Biochemist: A tryptophan on a strand stands out at this site on a Streptomyces protein of peptidase inhibitor family I36. The binder is an antibody Fv, numbered sequentially along each chain.

The target: MAGPATADSSGASAAECPPGGSLCLYEGTDFTGERFTVSSLGPGGVCVSLVDHGWGDRARSAINTHSGHAAMFLNDDCLGGPYQVPGNSSLADFGSFVPKSVWVPAD

The starting design: VH: EVQLVQSGAEVKKPGSSVKVSCKASGYDITEYYMHWVRQAPGQSLEWIGYINPKYGLADYNQKFKNRATLTVDNPTNTAYMELSSLRSEDTAFYYCVNFEKTIDYWGQGTLVTVSS VL: DIQLTQSPSTLSASVGDRVTITCRASESISGFGRNFLTWFQQKPGKAPKLLMYAGSKLGSGVPSRFSGSGSGTEFTLTISSLQPDDFATYYCQQSGDGKWSFGQGTKVEVK

Folding the sequences together gives this model.
Amino acid sequence: MAGPATADSSGASAAECPPGGSLCLYEGTDFTGERFTVSSLGPGGVCVSLVDHGWGDRARSAINTHSGHAAMFLNDDCLGGPYQVPGNSSLADFGSFVPKSVWVPAD
Amino acid sequence: EVQLVQSGAEVKKPGSSVKVSCKASGYDITEYYMHWVRQAPGQSLEWIGYINPKYGLADYNQKFKNRATLTVDNPTNTAYMELSSLRSEDTAFYYCVNFEKTIDYWGQGTLVTVSS
Amino acid sequence: DIQLTQSPSTLSASVGDRVTITCRASESISGFGRNFLTWFQQKPGKAPKLLMYAGSKLGSGVPSRFSGSGSGTEFTLTISSLQPDDFATYYCQQSGDGKWSFGQGTKVEVK
């Protein structure tokens, strides 16, 4: 069950990931290609379906500007995981893990 | 109707390889991760790995990483599991399986017997 | 690797009995608002069938006499009133580290 969240797609580089509370997912490795941005709008963490936003099985790298951990999941509804993206860090290549949903903390 | 249909039983000698097929019908194989699981007769289930069929990217149980290869052929809607350097303890039923949240689809199982 | 231990390994029961099976994980398989624990039912000669997912949610078509509970490292599967169709082997499975592992199974058999 998804709570309040914002999600946005753009063709932006790694330098454009909003600071202070975003999970930026990139279509290519090394933060290349289109970007999809996820943040929690409410007081708690939230599960966001990438499939519902046309981003299922698309993301290959991420930058997490939240202070808390985010997580990625093989299946929708935050099932089939987790694979963590630590707070204030990035993953340049997900390898075989291509997510269908993510969980982002409140920040 | 969604079905996963696997290739038939195989008898193999130690040191050889086996390749089990899993053909999907009723859905597009690229929509869901395909897992492979085996079960030796009378024993528990053992996970081999999964493949993202859209990209052909696989991850494995560390036990099988050097011997198992998971692939897909999207035009034929078919997934494959290959296990090399077979030993007698690889005798088992091999299953392909995918999951939606509340629904699991299993192949019928393929018995692979490894004997000299 | 996360190891799962089920208890008991074998359980003798009669129709109508309340049955409880425990699955213990070597480390927590909860987080991000989820329990990463699945229960399967398997009958002889058949592939396993999903029974419960996310620790406590019923799989499709599964009767409400099945329930699941627990979090962290300890989970239970309960059958409130055992039916003839419920004599089977039950497996727990975890995905809490992004990989799968299975418990050794619990065979529920006729007393």

How do they meet?

Structural biologist: All structures and outcomes here are computed, not measured, and may be mistaken. The light chain covers that tryptophan, target Trp103, and the target stretch from Asp77 to Gln84. The heavy chain meets target Asp57, Leu74, Ser96, Val98 and Lys100. Each step is compared with the current lead, initially the starting design.

Biochemist: What happens with heavy-chain E31Y + heavy-chain K54Y + light-chain F32Y?

Structural biologist: It scores far below the start. Heavy-chain Tyr31 keeps the backbone hydrogen bond to target Lys100, but heavy-chain Tyr54 loses the lysine's bond to the backbone of target Asp57. Light-chain Tyr32 trades packing against target Gln84 for Phe73. This step alone cannot assign the blame.

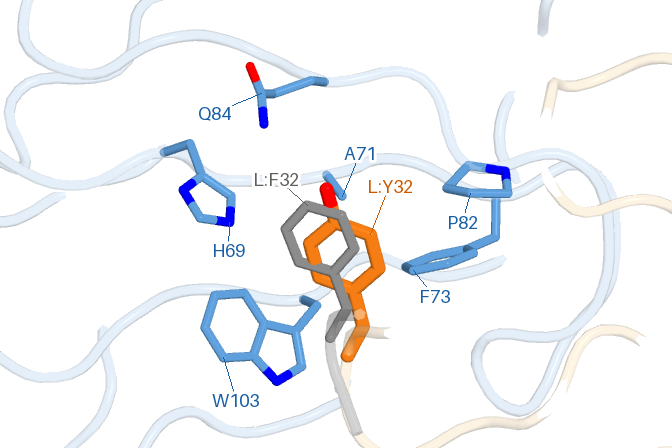
Light-chain F32Y, with the old side chain gray, the new one orange, and target residues including Phe73, Gln84 and Trp103 blue. The close-ups each come from a single predicted structure, whose polar contacts are dashed; some don't hold up in repeat predictions, and the text doesn't count them.

Biochemist: And light-chain F32Y alone, in CDR-L1?

Structural biologist: That scores about level with the start and is not kept. The ring still rests against target Ala71, Pro82 and Trp103, adds Phe73, and now hydrogen-bonds to Gln84. The previous drop therefore probably involves the heavy-chain edits.

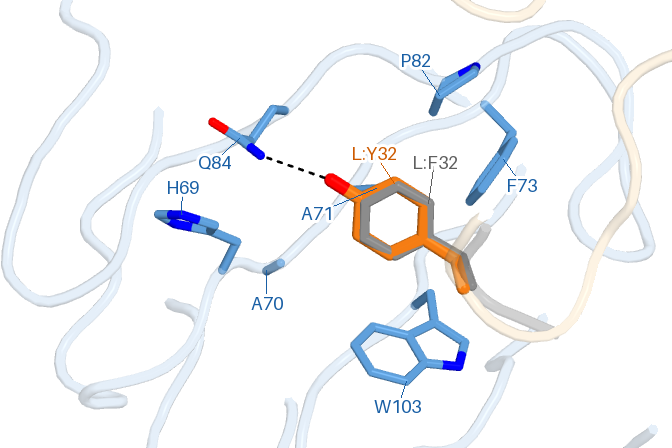
Light-chain F32Y among target Ala71, Phe73, Pro82, Gln84 and Trp103.

Biochemist: How does heavy-chain Y55N fare in CDR-H2?

Structural biologist: It is predicted to bind more weakly. Tyrosine lies against target Asp57 and Val98 and hydrogen-bonds to the Asp57 backbone, whereas asparagine bonds only to the backbone of target Gly95. New polar contacts form nearby, but apparently cannot make up for the lost packing.

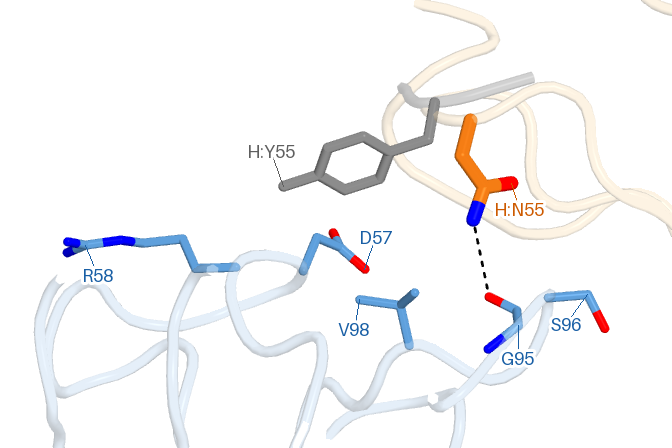
Heavy-chain Y55N beside target Asp57, Gly95 and Val98.

Biochemist: What about heavy-chain Y55E?

Structural biologist: This scores far below the start. Glutamate forms a salt bridge with target Arg60 but gives up the tyrosine's contacts. As with asparagine, light-chain Arg34 also loses its salt bridge to target Asp77. Both results suggest that heavy-chain position 55 needs nonpolar surface against target Val98.

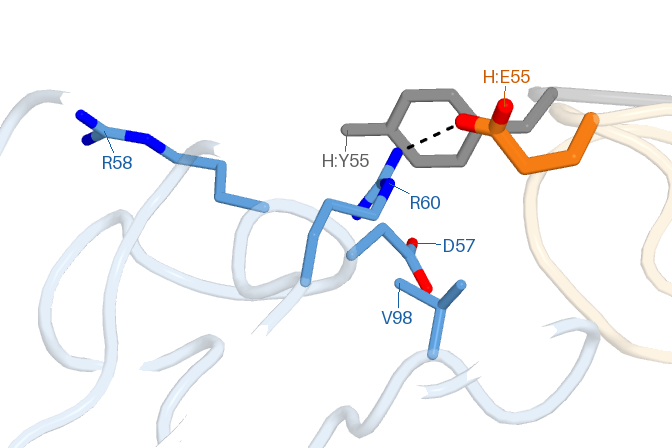
Heavy-chain Y55E with target Asp57, Arg60 and Val98.

Biochemist: In CDR-L3, what does light-chain S95T do?

Structural biologist: It scores above the start and becomes the current lead. Serine only grazes target Gly80, Gly81 and Pro82, while threonine settles against Gly80 and hydrogen-bonds to the Gly81 backbone. Glycines leave their backbone accessible, so the added methyl plausibly fills a gap while orienting the hydroxyl.

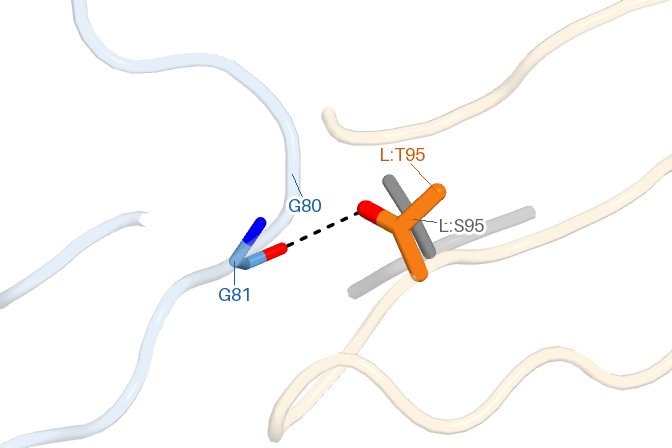
Light-chain S95T next to target Gly80 and Gly81.

Biochemist: What comes of heavy-chain Y33F in CDR-H1?

Structural biologist: The design is predicted to bind much more weakly than the current lead. Phenylalanine keeps the packing against target Leu74, but without a hydroxyl it loses the hydrogen bonds to the target backbone at Ser96 and Val98. That hydroxyl looks like an important anchor.

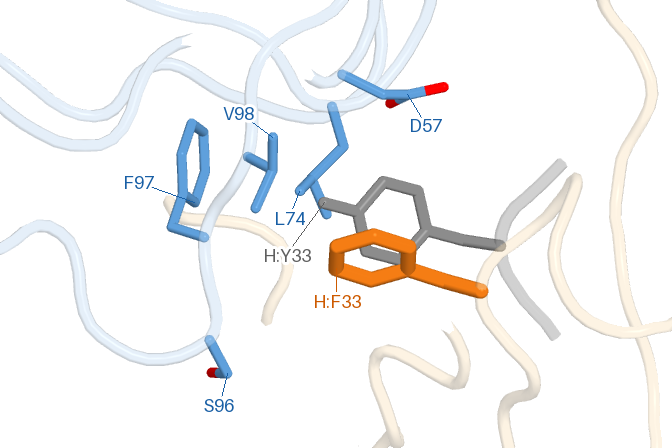
Heavy-chain Y33F facing target Leu74, Ser96 and Val98.

Biochemist: And light-chain R34Y, in CDR-L1?

Structural biologist: It scores far below the current lead. Arginine makes a salt bridge with target Asp77 and hydrogen-bonds to its backbone. Tyrosine cannot supply the charge, but the variant has no reliable predicted placement, so its contacts are unknown.

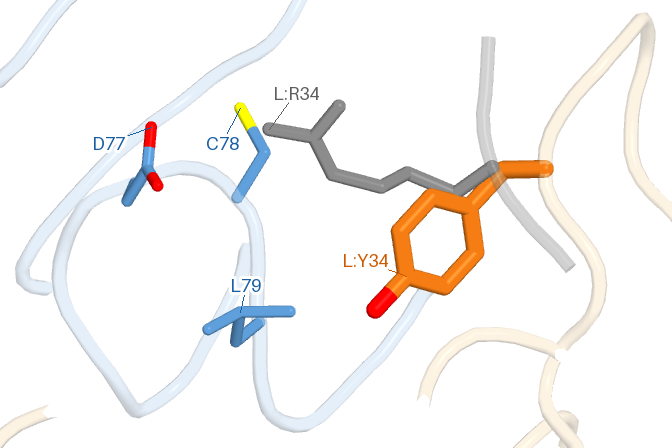
Light-chain R34Y laid onto the earlier design's pose, near target Asp77, Cys78 and Leu79.

Biochemist: How about light-chain R34W?

Structural biologist: Tryptophan also scores far below, again with the complex too uncertain to interpret. I infer that the loop around target Asp77 prefers a flexible, positive side chain to a rigid ring.

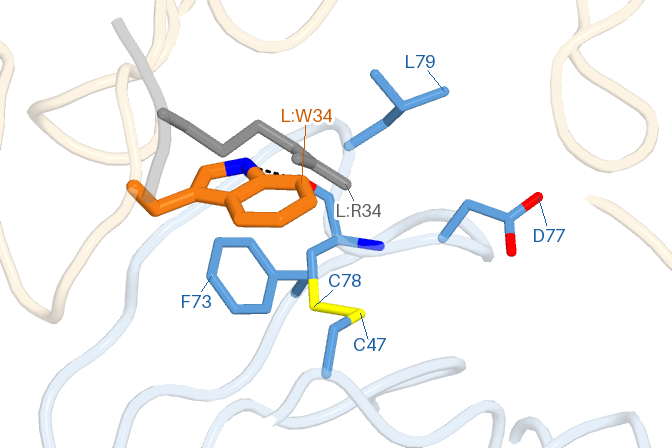
Light-chain R34W with target Phe73, Asp77, Cys78 and Leu79.

Biochemist: What does light-chain F32V give?

Structural biologist: A design predicted to bind much more weakly. Phenylalanine spans target His69, Ala71, Pro82, Gln84 and Trp103. The valine variant cannot be placed with confidence, but since tyrosine is tolerated, this patch probably needs the reach and flat face of an aromatic ring.

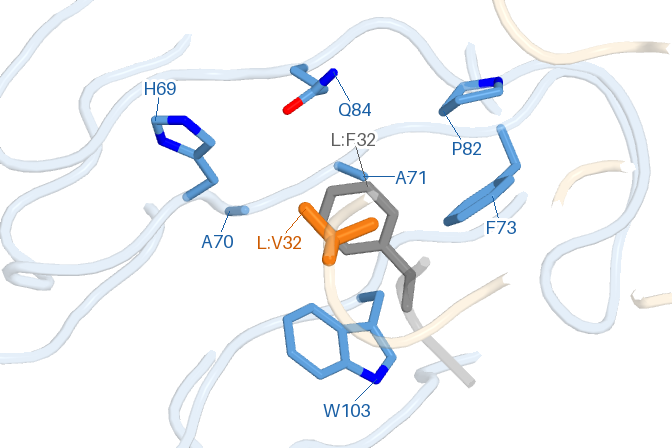
Light-chain F32V amid target His69, Ala71, Pro82, Gln84 and Trp103.

Biochemist: Back in CDR-H2, where does heavy-chain N52Y land?

Structural biologist: About even with the current lead, which stays. Asparagine only brushes target Ser96 and Val98, while tyrosine presses against Asp57, Val98 and Lys100 and hydrogen-bonds to Lys100. However, heavy-chain Tyr33 and Lys54 each lose a bond to the target backbone, so gains and losses may cancel.

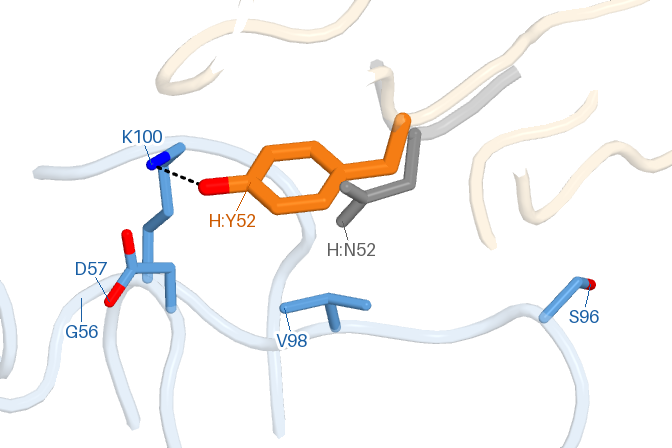
Heavy-chain N52Y beside target Asp57, Val98 and Lys100.

Biochemist: What about light-chain G96D in CDR-L3?

Structural biologist: It is predicted to bind more tightly and joins light-chain S95T in the current lead. The contacts don't explain this, since both residues merely skim target Gly81 and Pro82. Replacing glycine may restrict the binder loop's flexibility.

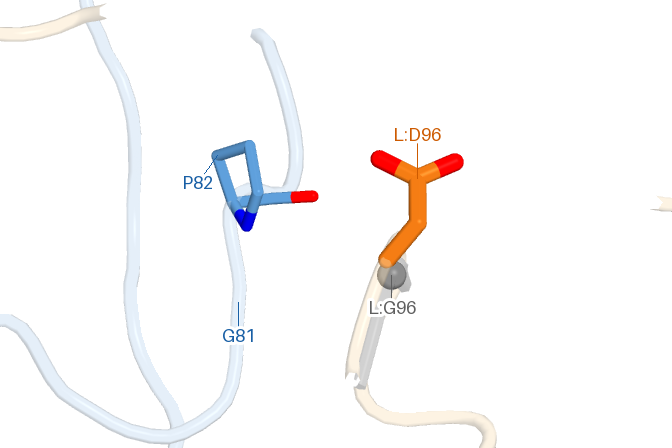
Light-chain G96D near target Gly81 and Pro82.

Biochemist: How does heavy-chain Y33M + heavy-chain Y50Q + light-chain R34M do?

Structural biologist: It scores far below the current lead. Heavy-chain Met33 still touches target Leu74 but loses the bond to the Val98 backbone. Heavy-chain Gln50 keeps a hydrogen bond to target Ser96 without the ring's packing. Light-chain Met34 leaves target Asp77 for Phe73. Any of these losses could contribute.

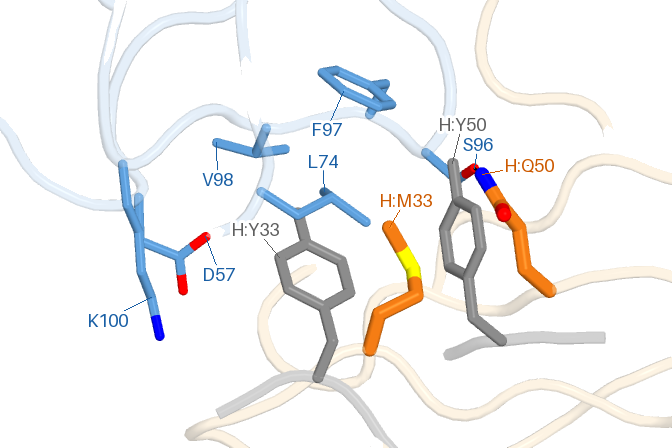
Heavy-chain Y33M + Y50Q with target Leu74, Ser96 and Val98.

Biochemist: And light-chain F36Y in CDR-L1?

Structural biologist: Predicted binding is essentially unchanged, so the current lead stands. Either ring sits against target Phe73, Gly81 and Pro82, and the added hydroxyl finds no hydrogen-bond partner on the target.

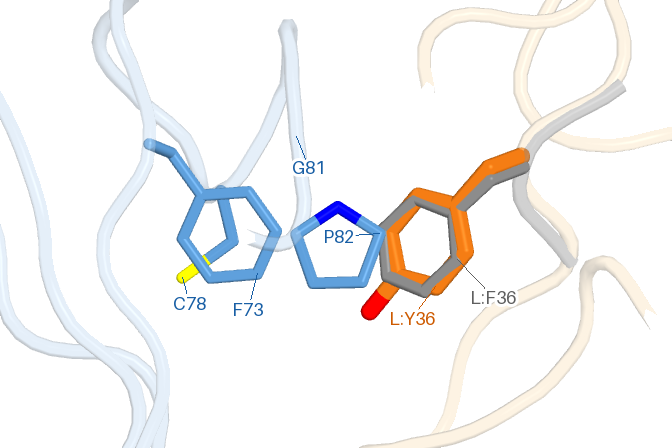
Light-chain F36Y alongside target Phe73, Gly81 and Pro82.

Biochemist: What follows from light-chain D96T?

Structural biologist: It scores about the same, and aspartate stays. Threonine has the same faint contact with target Gly81 and Pro82. This suggests that the earlier gain comes from replacing glycine rather than from adding negative charge.

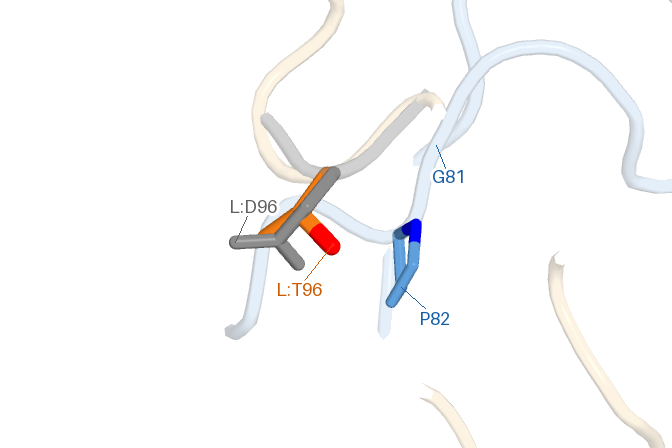
Light-chain D96T near target Gly81 and Pro82.

Biochemist: Further along that loop, what about light-chain G98N?

Structural biologist: That is predicted to bind much more weakly. Glycine lightly touches target Leu74, Gly80, Gly81 and Phe97. Asparagine grazes only Phe97, and light-chain Thr95 loses its packing against target Gly80. A side chain here probably pushes the loop away or distorts it.

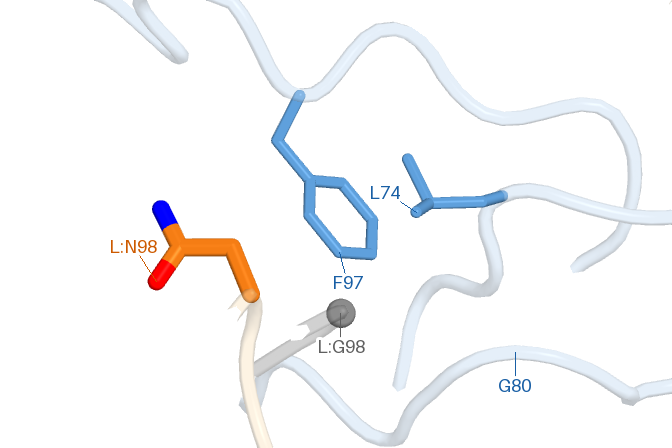
Light-chain G98N with target Leu74, Gly80 and Phe97.

Biochemist: What is the outcome of heavy-chain F99K + light-chain D97S + light-chain G98E?

Structural biologist: The combination scores far below the current lead. Heavy-chain position 99, in CDR-H3, hardly reaches target Asn75 either way. Light-chain Ser97 loses the aspartate's packing against target Tyr83 and the backbone-to-backbone hydrogen bond with Pro82. Light-chain Glu98 gains target Leu74, but light-chain Thr95 again loses its packing on target Gly80. That fits a need for glycine, though no edit is isolated.

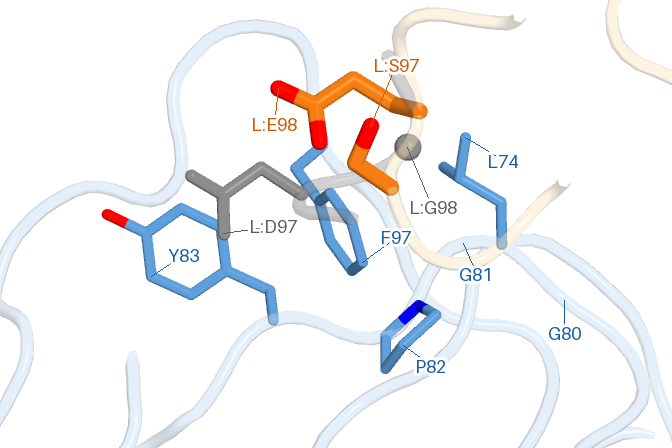
Light-chain D97S + G98E beside target Leu74, Gly80, Pro82 and Tyr83.

Biochemist: And heavy-chain Y55L + heavy-chain E100Q + light-chain F36Y?

Structural biologist: This scores above the current lead, and all three edits carry forward. Heavy-chain Leu55 gives up the tyrosine's hydrogen bond but packs against target Asp57 and Val98, consistent with a nonpolar preference. Heavy-chain position 100 has no stable target contact before or after, and light-chain Tyr36 keeps the phenylalanine's contacts. Since light-chain F36Y alone is neutral, the gain probably involves the heavy-chain edits, whose shares cannot be separated.

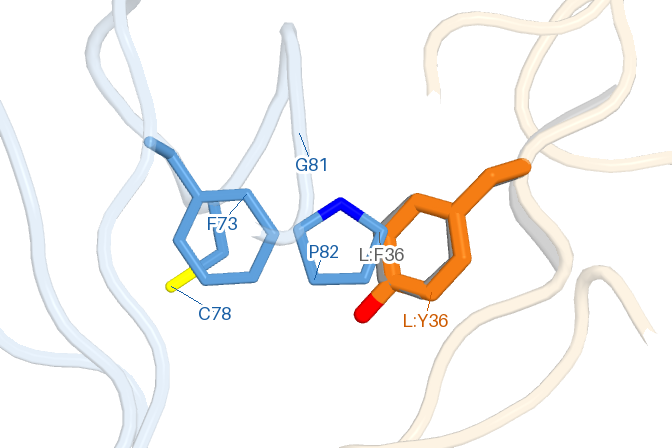
Light-chain F36Y with target Phe73, Cys78, Gly81 and Pro82.

Biochemist: What happens with heavy-chain Y33V + heavy-chain D59L + light-chain R34H?

Structural biologist: It is predicted to bind more weakly. Heavy-chain Val33 retains target Leu74 but loses Lys100 and the bond to the Val98 backbone. Light-chain His34 only brushes target Cys78, without arginine's salt bridge or hydrogen bonds. Heavy-chain position 59 stays marginal at target Ser96. The lost anchors are the likely cause, though the edits are not separated.

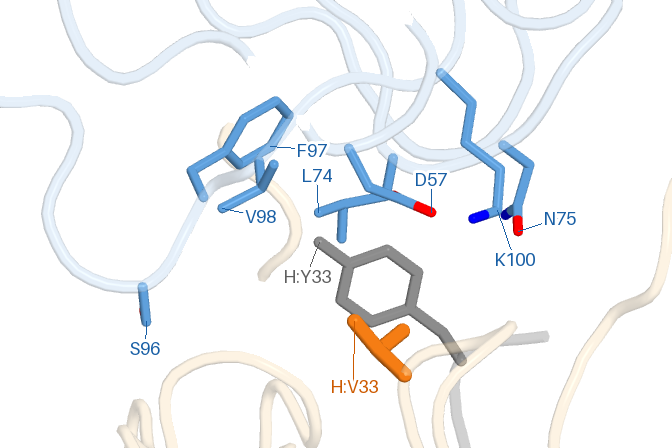
Heavy-chain Y33V facing target Leu74, Val98 and Lys100.

Biochemist: Which design is best overall?

Structural biologist: The one carrying heavy-chain Y55L + E100Q and light-chain F36Y + S95T + G96D. It scores far above the start, and its interface is predicted with confidence.

Its sequence: VH: EVQLVQSGAEVKKPGSSVKVSCKASGYDITEYYMHWVRQAPGQSLEWIGYINPKLGLADYNQKFKNRATLTVDNPTNTAYMELSSLRSEDTAFYYCVNFQKTIDYWGQGTLVTVSS VL: DIQLTQSPSTLSASVGDRVTITCRASESISGFGRNYLTWFQQKPGKAPKLLMYAGSKLGSGVPSRFSGSGSGTEFTLTISSLQPDDFATYYCQQTDDGKWSFGQGTKVEVK

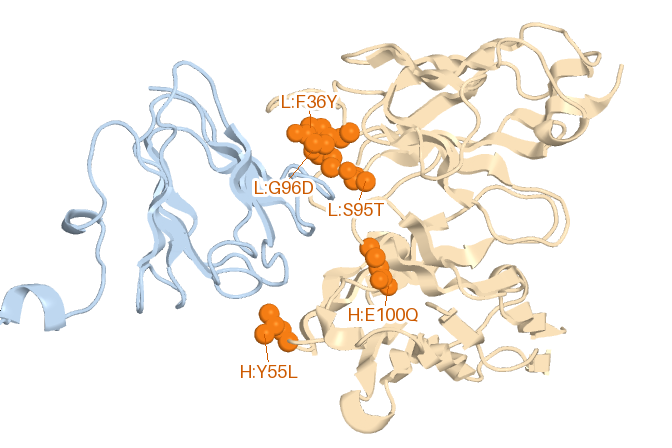
The whole final complex, with the target pale blue, the binder pale orange, and side chains that differ from the start as orange spheres.

Biochemist: So what does this target want from a binder?

Structural biologist: On the light chain, the predictions favor an aromatic ring at position 32 against target Pro82 and Trp103, another at 36 against target Phe73, and arginine at 34 for target Asp77. In CDR-L3 they favor light-chain Thr95 against the target's glycine pair, aspartate or threonine at 96, and glycine at 98, with Asp97 retained beside target Pro82 and Tyr83.

On the heavy chain, they favor Tyr33, whose hydroxyl reaches the backbone of target Val98, and leucine or tyrosine at 55 to cover that same valine. Heavy-chain Tyr50 remains against target Leu74 and Ser96, although its contribution is never isolated.

They disfavor asparagine or glutamate at heavy-chain 55, removing the hydroxyl at heavy-chain 33, shrinking light-chain 32, bulky rings at light-chain 34, and adding a side chain at light-chain 98. Much of this site is exposed loop backbone, and the predictions favor side chains that fit closely against it while preserving the anchoring hydrogen bonds.